Mutating an antibody Fv against the Tsukamurella head-to-tail stopper

The target is the head-to-tail stopper from Tsukamurella: MLWPHRIRVTYSIPFDPPQYNEDGNEIYDEVDKVVPGQVVPVTGGTRTELGHVYDETRYQMMLAPTLNLPLSSTPVQYEWKGITLDAAGPAERHMLGGRLHHYEVMSAKLT

The starting Fv, with its heavy (HC) and light (LC) chains each numbered sequentially, is: VH: QITLKESGPTLVKPTQTLTLTCTVSGFSLKNSRDHWIRQPPGKALEWLGVINGRGTKRYNAAFMSRLTITKDNSKNQVVLTMNNMDPVDTATYYCAREGEDEPTLAYWGQGTLVTVSS VL: DIQMTQSPSSLSASVGDRVTITCKASQDVYDSLAWYQQKPGKAPKLLIYDASTRATGVPDRFSGSGYGTDFTFTISSLQPEDIATYFCQQYYILPLTFGQGTKLEIK

The predicted pose of the binder on its target:
């Protein structure tokens, strides 16, 4: 609707009760969903201890509430335009009128 | 211009392992999501699995016990391995890639028909 | 898994006719819905993604609409080269699932 971008969200949830493959290794419920959102580049310098400023591109990701993102202890991978965007921290919930309006996720620098 | 091409055997006996290779040109595989899909004769397409640019894999639960997808970035190849083939696995097998702006299958290989029979 | 059901399964129409195909998802897929054209012996070709966005190079006679579970694909004026099977596909969640297809023939 107001979300021009499509962000792929991938994470793993343990089964309850736990499940195992033929080798005895625990397997997980692997979530892979496409979420409407907006990706905005946040360009700014990172000041070093020596006082120098250098450019570092990060992305602010806003995600529509079309899913429930997992608890902060579960790593979440985000992809946009073939770029993997690693989260700098857990998703923040932004409320409007007592309802979840969107998630906000800041990326770490890379991919 | 991106091009995908499937290669591998066209005839496989029951219980044998199928290995298909998708060779991709025009883009690096490092940052792409590549899928394997099959189409049994006269039937709907069936999604088999996907591998992304970091090597993260997802498989259709119906096939995951016998399915492996791997990616070799140095050769621009995505490889499907499917164990214990059965005549019901007879289908045209496609590799496909998501587009940069299209969050679904924008680029397809020509497909290869794999027949499983005694 | 999300089941995709198309209607009709086959269709005959004349050149210049307006053709409409519908697709119903068993669960909400929002606008994560694509339409493909597949000609005999060839791979599918992406026509529409995000329910209504035309892929690059696709003629404007092809259009899509819908949101949630009910989707419509339209050819505004059928051309002879449009003989093919058309199918929808959701990509909201894995596994990707496809409609069974609508075979379009020209009278």
């Amino acid at each position: 609707m107001l979300w021009p971008h499509r962000i792929r969200v991938t994470y793993s949830i343990p089964f309850d009760p736990p499940q195992y493959n033929e080798d005895g290794n625990e397997i997980y419920d692997e979530v892979d969903k496409v979420v409407p959102g907006q990706v905005v580049p946040v360009t700014g310098g990172t000041r070093t201890e020596l006082g120098h400023v250098y450019d570092e591109t990060r992305y602010q990701m806003m995600l529509a509430p079309t899913l429930n993102l997992p608890l902060s202890s579960t790593p979440v991978q985000y992809e946009w335009k073939g770029i993997t965007l690693d989260a700098a921290g857990p998703a923040e919930r932004h409320m409007l009128g007592g309802r979840l309006h969107h998630y906000e996720v800041m990326s770490a620098k890379l991919t | 211009q991106i091009t995908l091409k499937e290669s591998g055997p066209t005839l496989v006996k029951p219980t044998q392992t199928l290995t298909l290779t998708c060779t991709v040109s025009g883009f690096s595989l490092k940052n792409s999501r590549d899928h394997w899909i099959r189409q049994p004769p006269g039937k709907a397409l069936e999604w088999l699995g996907v591998i992304n640019g970091r090597g993260t894999k997802r498989y259709n639960a119906a096939f995951m016990s016998r399915l492996t997808i791997t990616k070799d970035n140095s050769k621009n190849q995505v490889v499907l391995t499917m164990n214990n083939m059965d005549p019901v696995d007879t289908a045209t097998y496609y590799c496909a890639r998501e587009g940069e702006d299209e969050p679904t299958l924008a680029y397809w290989g020509q497909g290869t028909l794999v027949t499983v029979s005694s | 898994d999300i089941q995709m059901t198309q209607s009709p399964s086959s269709l005959s129409a004349s050149v210049g006719d307006r053709v409409t195909i519908t697709c119903k998802a068993s669960q909400d897929v929002y606008d994560s819905l694509a339409w493909y054209q597949q000609k005999p012996g060839k791979a599918p070709k992406l026509l529409i993604y995000d329910a209504s966005t035309r892929a690059t190079g696709v003629p404007d006679r092809f259009s899509g609409s819908g949101y949630g579970t009910d989707f419509t694909f339209t050819i505004s004026s059928l051309q002879p080269e449009d003989i093919a099977t058309y199918f929808c596909q959701q990509y909201y969640i894995l596994p990707l699932t496809f409609g069974q297809g609508t075979k379009l023939e020209i009278k």

All structures and effects on binding described here are computed rather than measured.

The first mutant is LC L94Y. Leu94, in CDR-L3, rests against target Asp32, and their backbones share a hydrogen bond. The mutation is predicted to destabilize the complex severely. The mutant cannot be placed reliably on the target, so its contacts are unknown, but a tyrosine ring may be too bulky where the two main chains run so close.

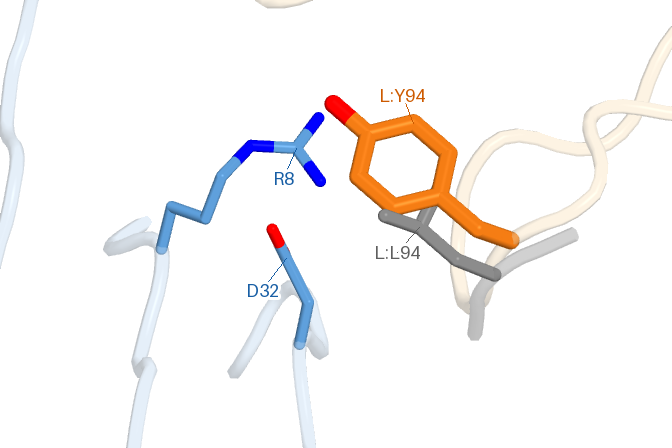
LC L94Y near target Arg8 and Asp32, with the old side chain in gray, the new one in orange and target residues in blue. Throughout, dashed lines are the polar contacts of just the one model drawn; some don't hold up in repeat predictions, and the text doesn't count them.

HC N31H changes a CDR-H1 asparagine that only grazes target Gly82. It is predicted to be neutral and is not kept. The histidine lies against target Gly82 and Ile83 and forms a main-chain hydrogen bond with Gly82, though these contacts leave the lack of benefit unexplained.

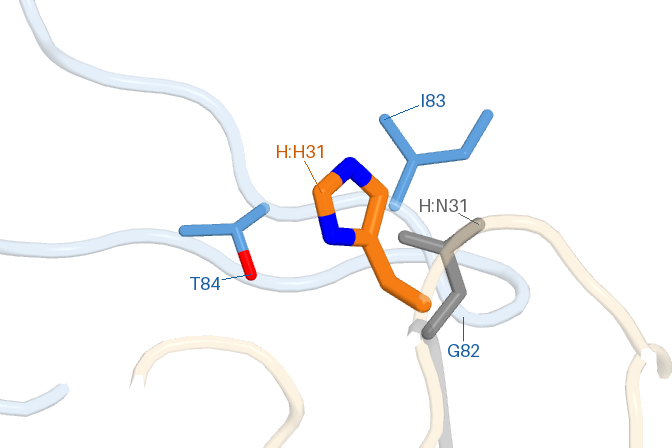
HC N31H beside target Gly82, Ile83 and Thr84.

In CDR-H3, HC D101W replaces an aspartate that forms a salt bridge with target Lys81. This mutant comes out behind in the prediction. Its binding geometry is uncertain, but tryptophan carries no charge, so the loss of that ion pair is a likely cause.

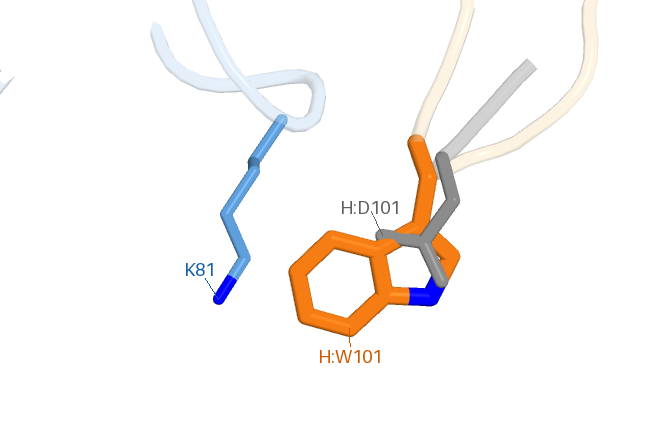
HC D101W with target Lys81.

LC D31Q alters CDR-L1, where Asp31 is salt-bridged to target Arg6. The change is predicted to be deleterious, and no dependable arrangement of the complex emerges. Glutamine can accept a hydrogen bond from arginine, but a neutral amide is probably a poor substitute for a carboxylate here.

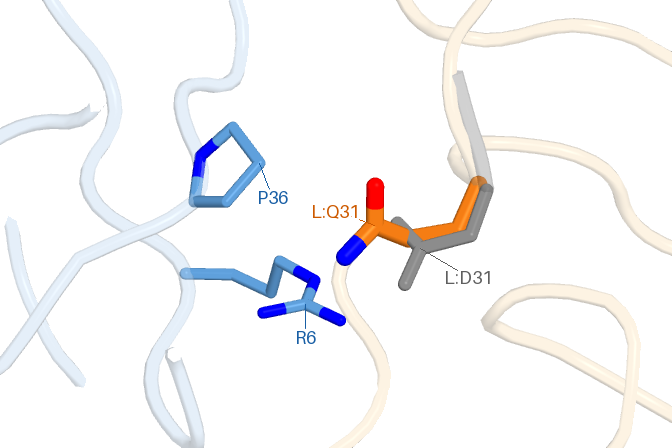
LC D31Q near target Arg6 and Pro36.

HC S32G removes the side chain of a CDR-H1 serine that has no consistent contact with the target. It is predicted to stabilize the complex and becomes the baseline for subsequent mutants. The glycine backbone now hydrogen-bonds to the backbone of target Gly82. Glycine takes little room and allows unusual backbone angles, which may let the loop settle into this pairing.

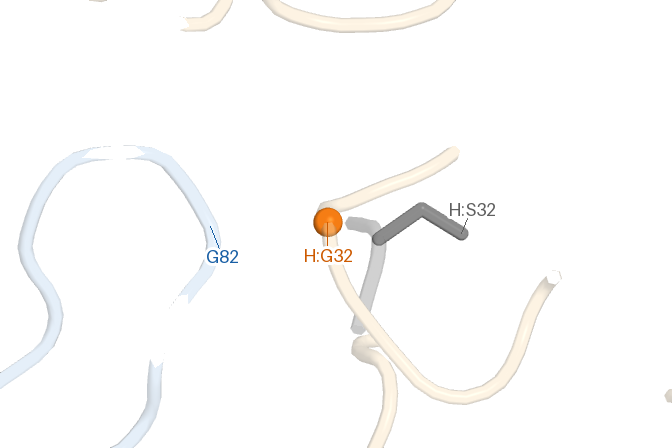
HC S32G next to target Gly82.

HC R33K changes the next residue along. Arg33 forms salt bridges with target Asp32 and Glu79 while lying against target Arg8, despite their like charges. The mutant comes out far behind the baseline in the prediction, with no trustworthy placement. Since lysine keeps the positive charge, the site seems to need arginine's broad, flat guanidinium group, which can reach both acids and stack against another arginine.

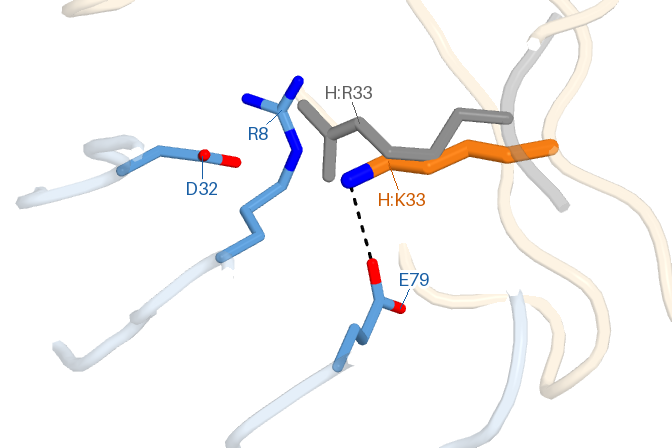
HC R33K among target Arg8, Asp32 and Glu79.

HC N31I puts a hydrophobic residue in place of Asn31, which in this baseline brushes target Gly82 and Ile83. The prediction has it about level, so asparagine stays. Isoleucine does sit against target Gly82, but as with histidine, closer contact at this spot appears to be worth little.

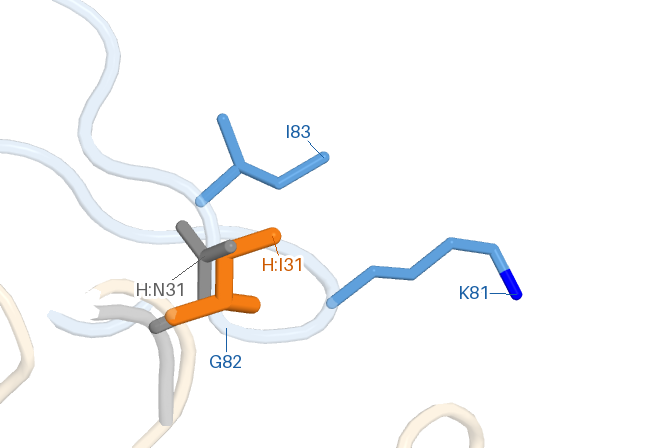
HC N31I alongside target Lys81, Gly82 and Ile83.

LC Y91W enlarges a CDR-L3 aromatic residue that makes only glancing contact with target Val34 in the baseline. It is predicted to destabilize the complex. The tryptophan touches both target Arg6 and Val34, so the contacts do not account for the decline. The larger ring may simply fit awkwardly.

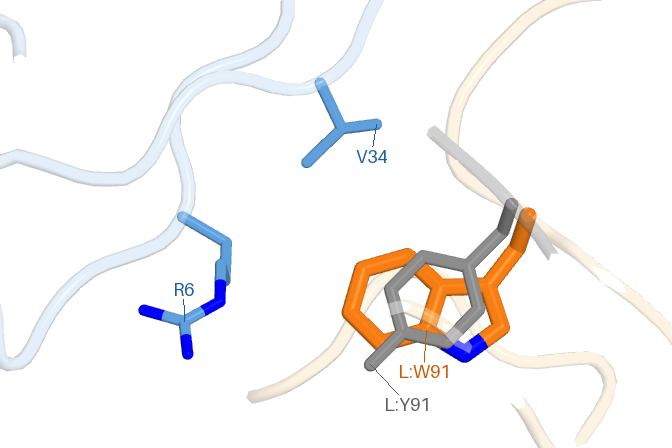
LC Y91W with target Arg6 and Val34.

HC R33D reverses the charge of the arginine that bridges target Asp32 and Glu79. The mutation is predicted to be strongly deleterious, and the mode of binding is left unresolved. A short acid cannot replace either salt bridge and probably repels both former partners, whatever attraction target Arg8 offers.

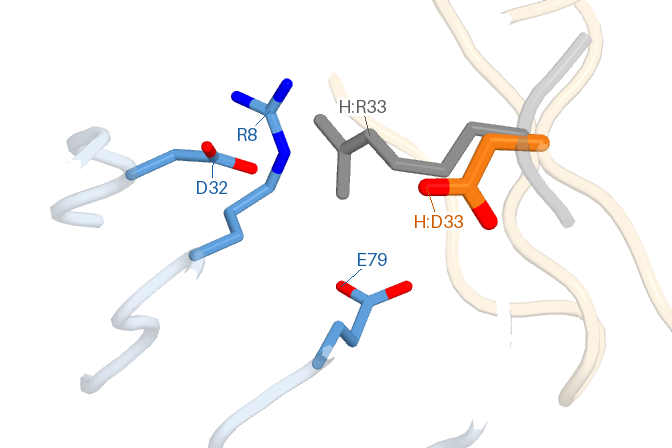
HC R33D laid onto the baseline's pose, with target Arg8, Asp32 and Glu79.

LC I93E changes a CDR-L3 isoleucine that leans on target Lys33. This mutant comes out ahead in the prediction, and the baseline now carries both HC S32G and LC I93E. Glutamate keeps the packing and adds a salt bridge to the lysine, while the backbone of HC Pro103 picks up a hydrogen bond to target Arg8. The likely advantage is that glutamate suits both parts of a lysine, with methylenes for its hydrocarbon stem and a carboxylate for its charged tip.

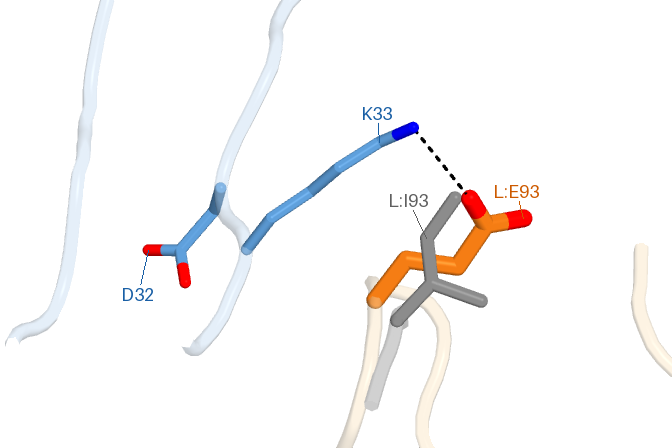
LC I93E beside target Asp32 and Lys33.

LC S32Y swaps a small CDR-L1 serine, just within reach of target Val34, for tyrosine. It is predicted to destabilize the complex greatly. The ring covers target Arg6, Val34 and Pro36, and the LC Tyr91 backbone gains a hydrogen bond to target Arg8. However, that arginine loses its salt bridge with HC Glu98 and its hydrogen bond with HC Pro103, and LC Asp50 no longer packs against target Arg6. The disturbance around these arginines apparently outweighs the added surface.

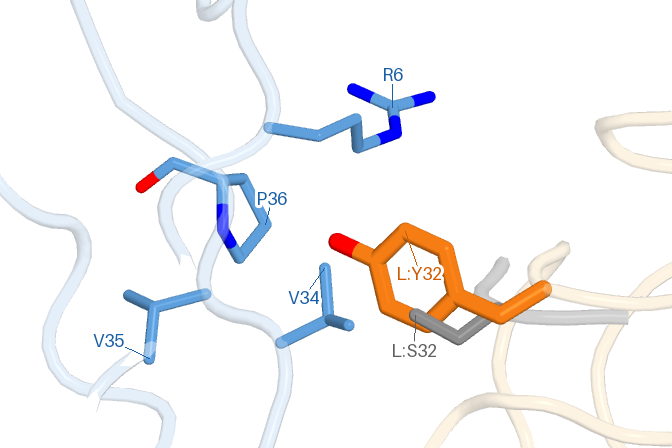
LC S32Y with target Arg6, Val34, Val35 and Pro36.

HC N52Q adds a methylene to a CDR-H2 asparagine that hydrogen-bonds to target Gln77 and Glu79 and rests on the latter. The mutant falls behind in the prediction. Glutamine merely skims target Gln77, Glu79 and Thr84. Hydrogen bonds from HC Arg54 to target Thr111 and from HC Thr56 to target Gln77 also disappear, as does the packing of HC Arg33 on target Glu79. The longer amide seems to overshoot its partners and unsettle its neighbors.

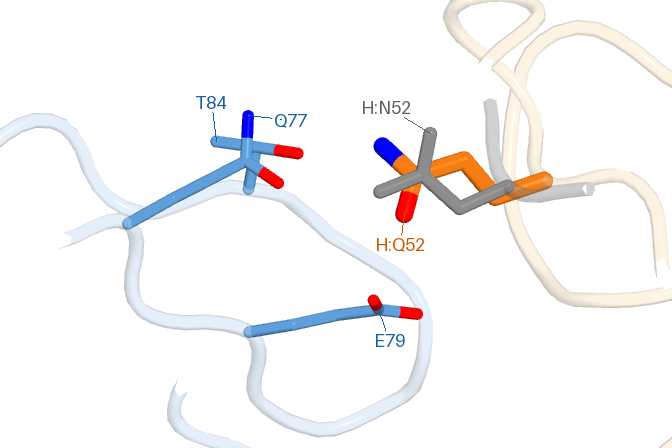
HC N52Q near target Gln77, Glu79 and Thr84.

The next mutant combines HC R33S with LC Y92R. HC Arg33 holds target Asp32 and Glu79, while LC Tyr92 lies against target Lys33 and hydrogen-bonds to the backbones of target Val34 and Thr66. Together they are predicted to be highly deleterious. HC Ser33 manages only a hydrogen bond to target Glu79, and CDR-H2 loses hydrogen bonds, although HC Arg58 gains a salt bridge to target Asp32. LC Arg92 retains and extends the tyrosine's hydrogen bonding but brings a positive charge close to target Lys33. Losing HC Arg33 is a plausible cause given the single mutants, but the two effects cannot be separated.

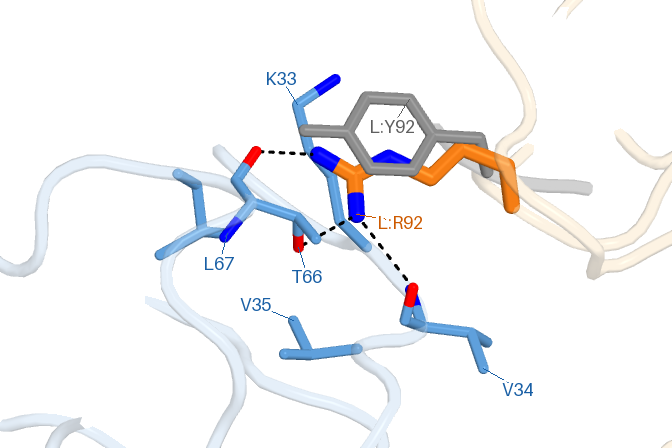
LC Y92R with target Lys33, Val34 and Thr66.

HC R33Y and HC R58K also come as a pair. Arg33 bridges the same target acids, and Arg58, in CDR-H2, forms a salt bridge with target Glu30 and hydrogen bonds to the backbones of target Tyr11 and Val31. The prediction puts this mutant far behind, without a well-defined complex. Tyrosine lacks the charge and lysine offers less scope for hydrogen bonding, so either or both could be responsible.

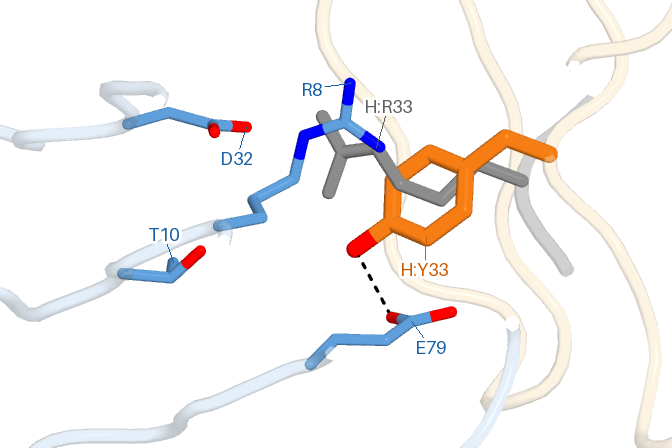
HC R33Y among target Arg8, Thr10, Asp32 and Glu79.

LC S32F returns to the serine that lightly touches target Val34. It is predicted to be neutral, leaving the baseline unchanged. Like tyrosine, phenylalanine covers target Arg6, Val34 and Pro36 at the expense of the HC Pro103 hydrogen bond and the LC Asp50 packing. This time the salt bridge from HC Glu98 to target Arg8 survives. The two rings differ only by a hydroxyl, which suggests that accommodating this group is what makes tyrosine so costly.

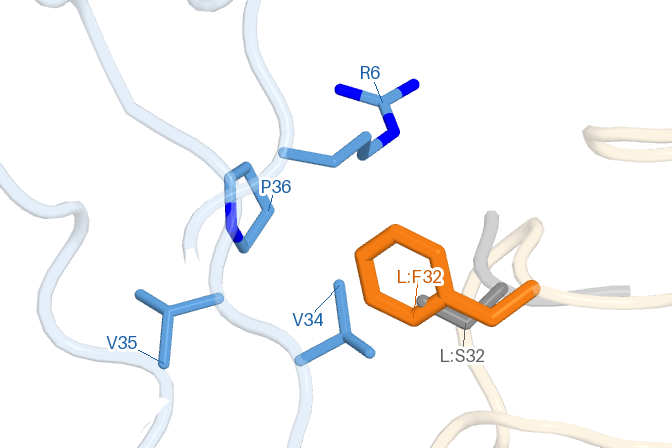
LC S32F with target Arg6, Val34, Val35 and Pro36.

LC D31E and LC S32L together change the aspartate paired with target Arg6 and the serine beside target Val34. The combination is predicted to be beneficial, and both mutations join the baseline. LC Glu31 keeps the salt bridge and now also lies along target Arg6, while LC Leu32 nestles against target Val34. LC Tyr92 gains a hydrogen bond to target Lys33, and HC Pro103 loses its bond to target Arg8. A longer acid and a medium-sized aliphatic residue plausibly suit this mix of charged and nonpolar surface, though neither is tested alone.

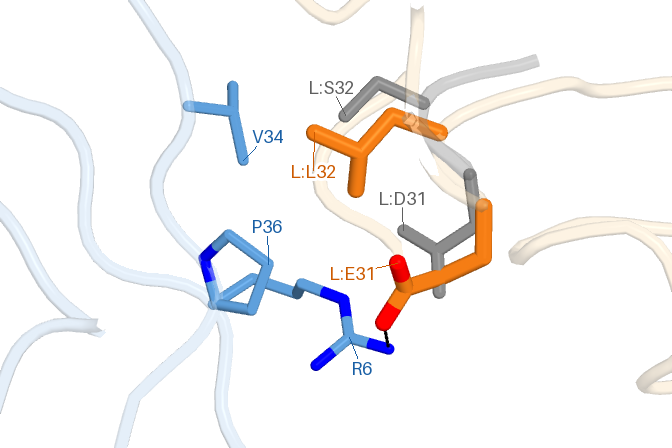
LC D31E and LC S32L near target Arg6, Val34 and Pro36.

HC R54I is paired with LC L94R. HC Arg54 rests on target Thr84 and forms a salt bridge with target Asp86, while LC Leu94 meets target Asp32 through both side chain and backbone. The pair is predicted to destabilize the complex sharply and is dropped. HC Ile54 keeps the packing but loses the salt bridge. LC Arg94 keeps the backbone bond and forms a salt bridge with target Asp32, but presses against the positively charged target Arg8. HC Arg33 loses its own bridge to target Asp32, and the hydrogen bonds from HC Gly32 to target Gly82 and LC Tyr92 to target Lys33 vanish. The new arginine may be competing for an acid that already has a partner, but either mutation could contribute.

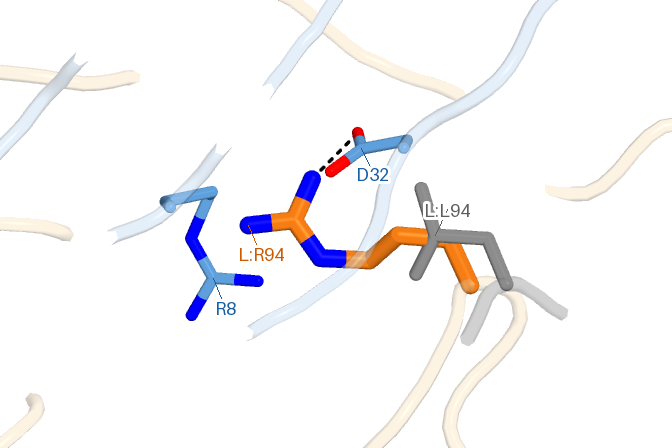
LC L94R beside target Arg8 and Asp32.

The best design overall carries HC S32G with LC D31E, S32L and I93E. It comes out far ahead of the starting Fv in the prediction, and its interface is modelled with confidence.

Its sequence is: VH: QITLKESGPTLVKPTQTLTLTCTVSGFSLKNGRDHWIRQPPGKALEWLGVINGRGTKRYNAAFMSRLTITKDNSKNQVVLTMNNMDPVDTATYYCAREGEDEPTLAYWGQGTLVTVSS VL: DIQMTQSPSSLSASVGDRVTITCKASQDVYELLAWYQQKPGKAPKLLIYDASTRATGVPDRFSGSGYGTDFTFTISSLQPEDIATYFCQQYYELPLTFGQGTKLEIK

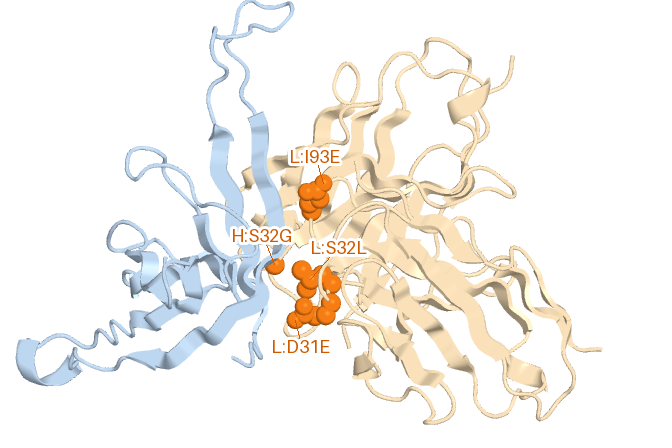
The whole final complex, with the target in pale blue, the binder in pale orange and the side chains that differ from the start as orange spheres.

Against this target, the predictions favor a binder that meets the exposed charges with partners of suitable length and shape. Arginine at HC 33, spanning target Asp32 and Glu79, is the clearest preference, since even lysine is far worse. Nearby, HC 52 does better with asparagine than glutamine. HC Arg54 and Arg58 pair with target Asp86 and Glu30 and look worth keeping, although they are changed only in double mutants. The target's basic residues are matched by acids: LC 31 and LC 50 for Arg6, HC 98 for Arg8, HC 101 for Lys81, and a glutamate at LC 93 for Lys33.

The favored design also pairs its backbone with the target's, through HC Gly32 at target Gly82, LC Tyr92 at target Val34 and LC Leu94 at target Asp32. Moderate bulk appears to suit target Val34, as in leucine at LC 32 alongside glutamate at LC 31, while HC 31 is indifferent to the replacements tried. The predictions argue against tyrosine at LC 32 or LC 94, tryptophan at LC 91, removing paired charges, and adding contacts that displace an existing salt bridge.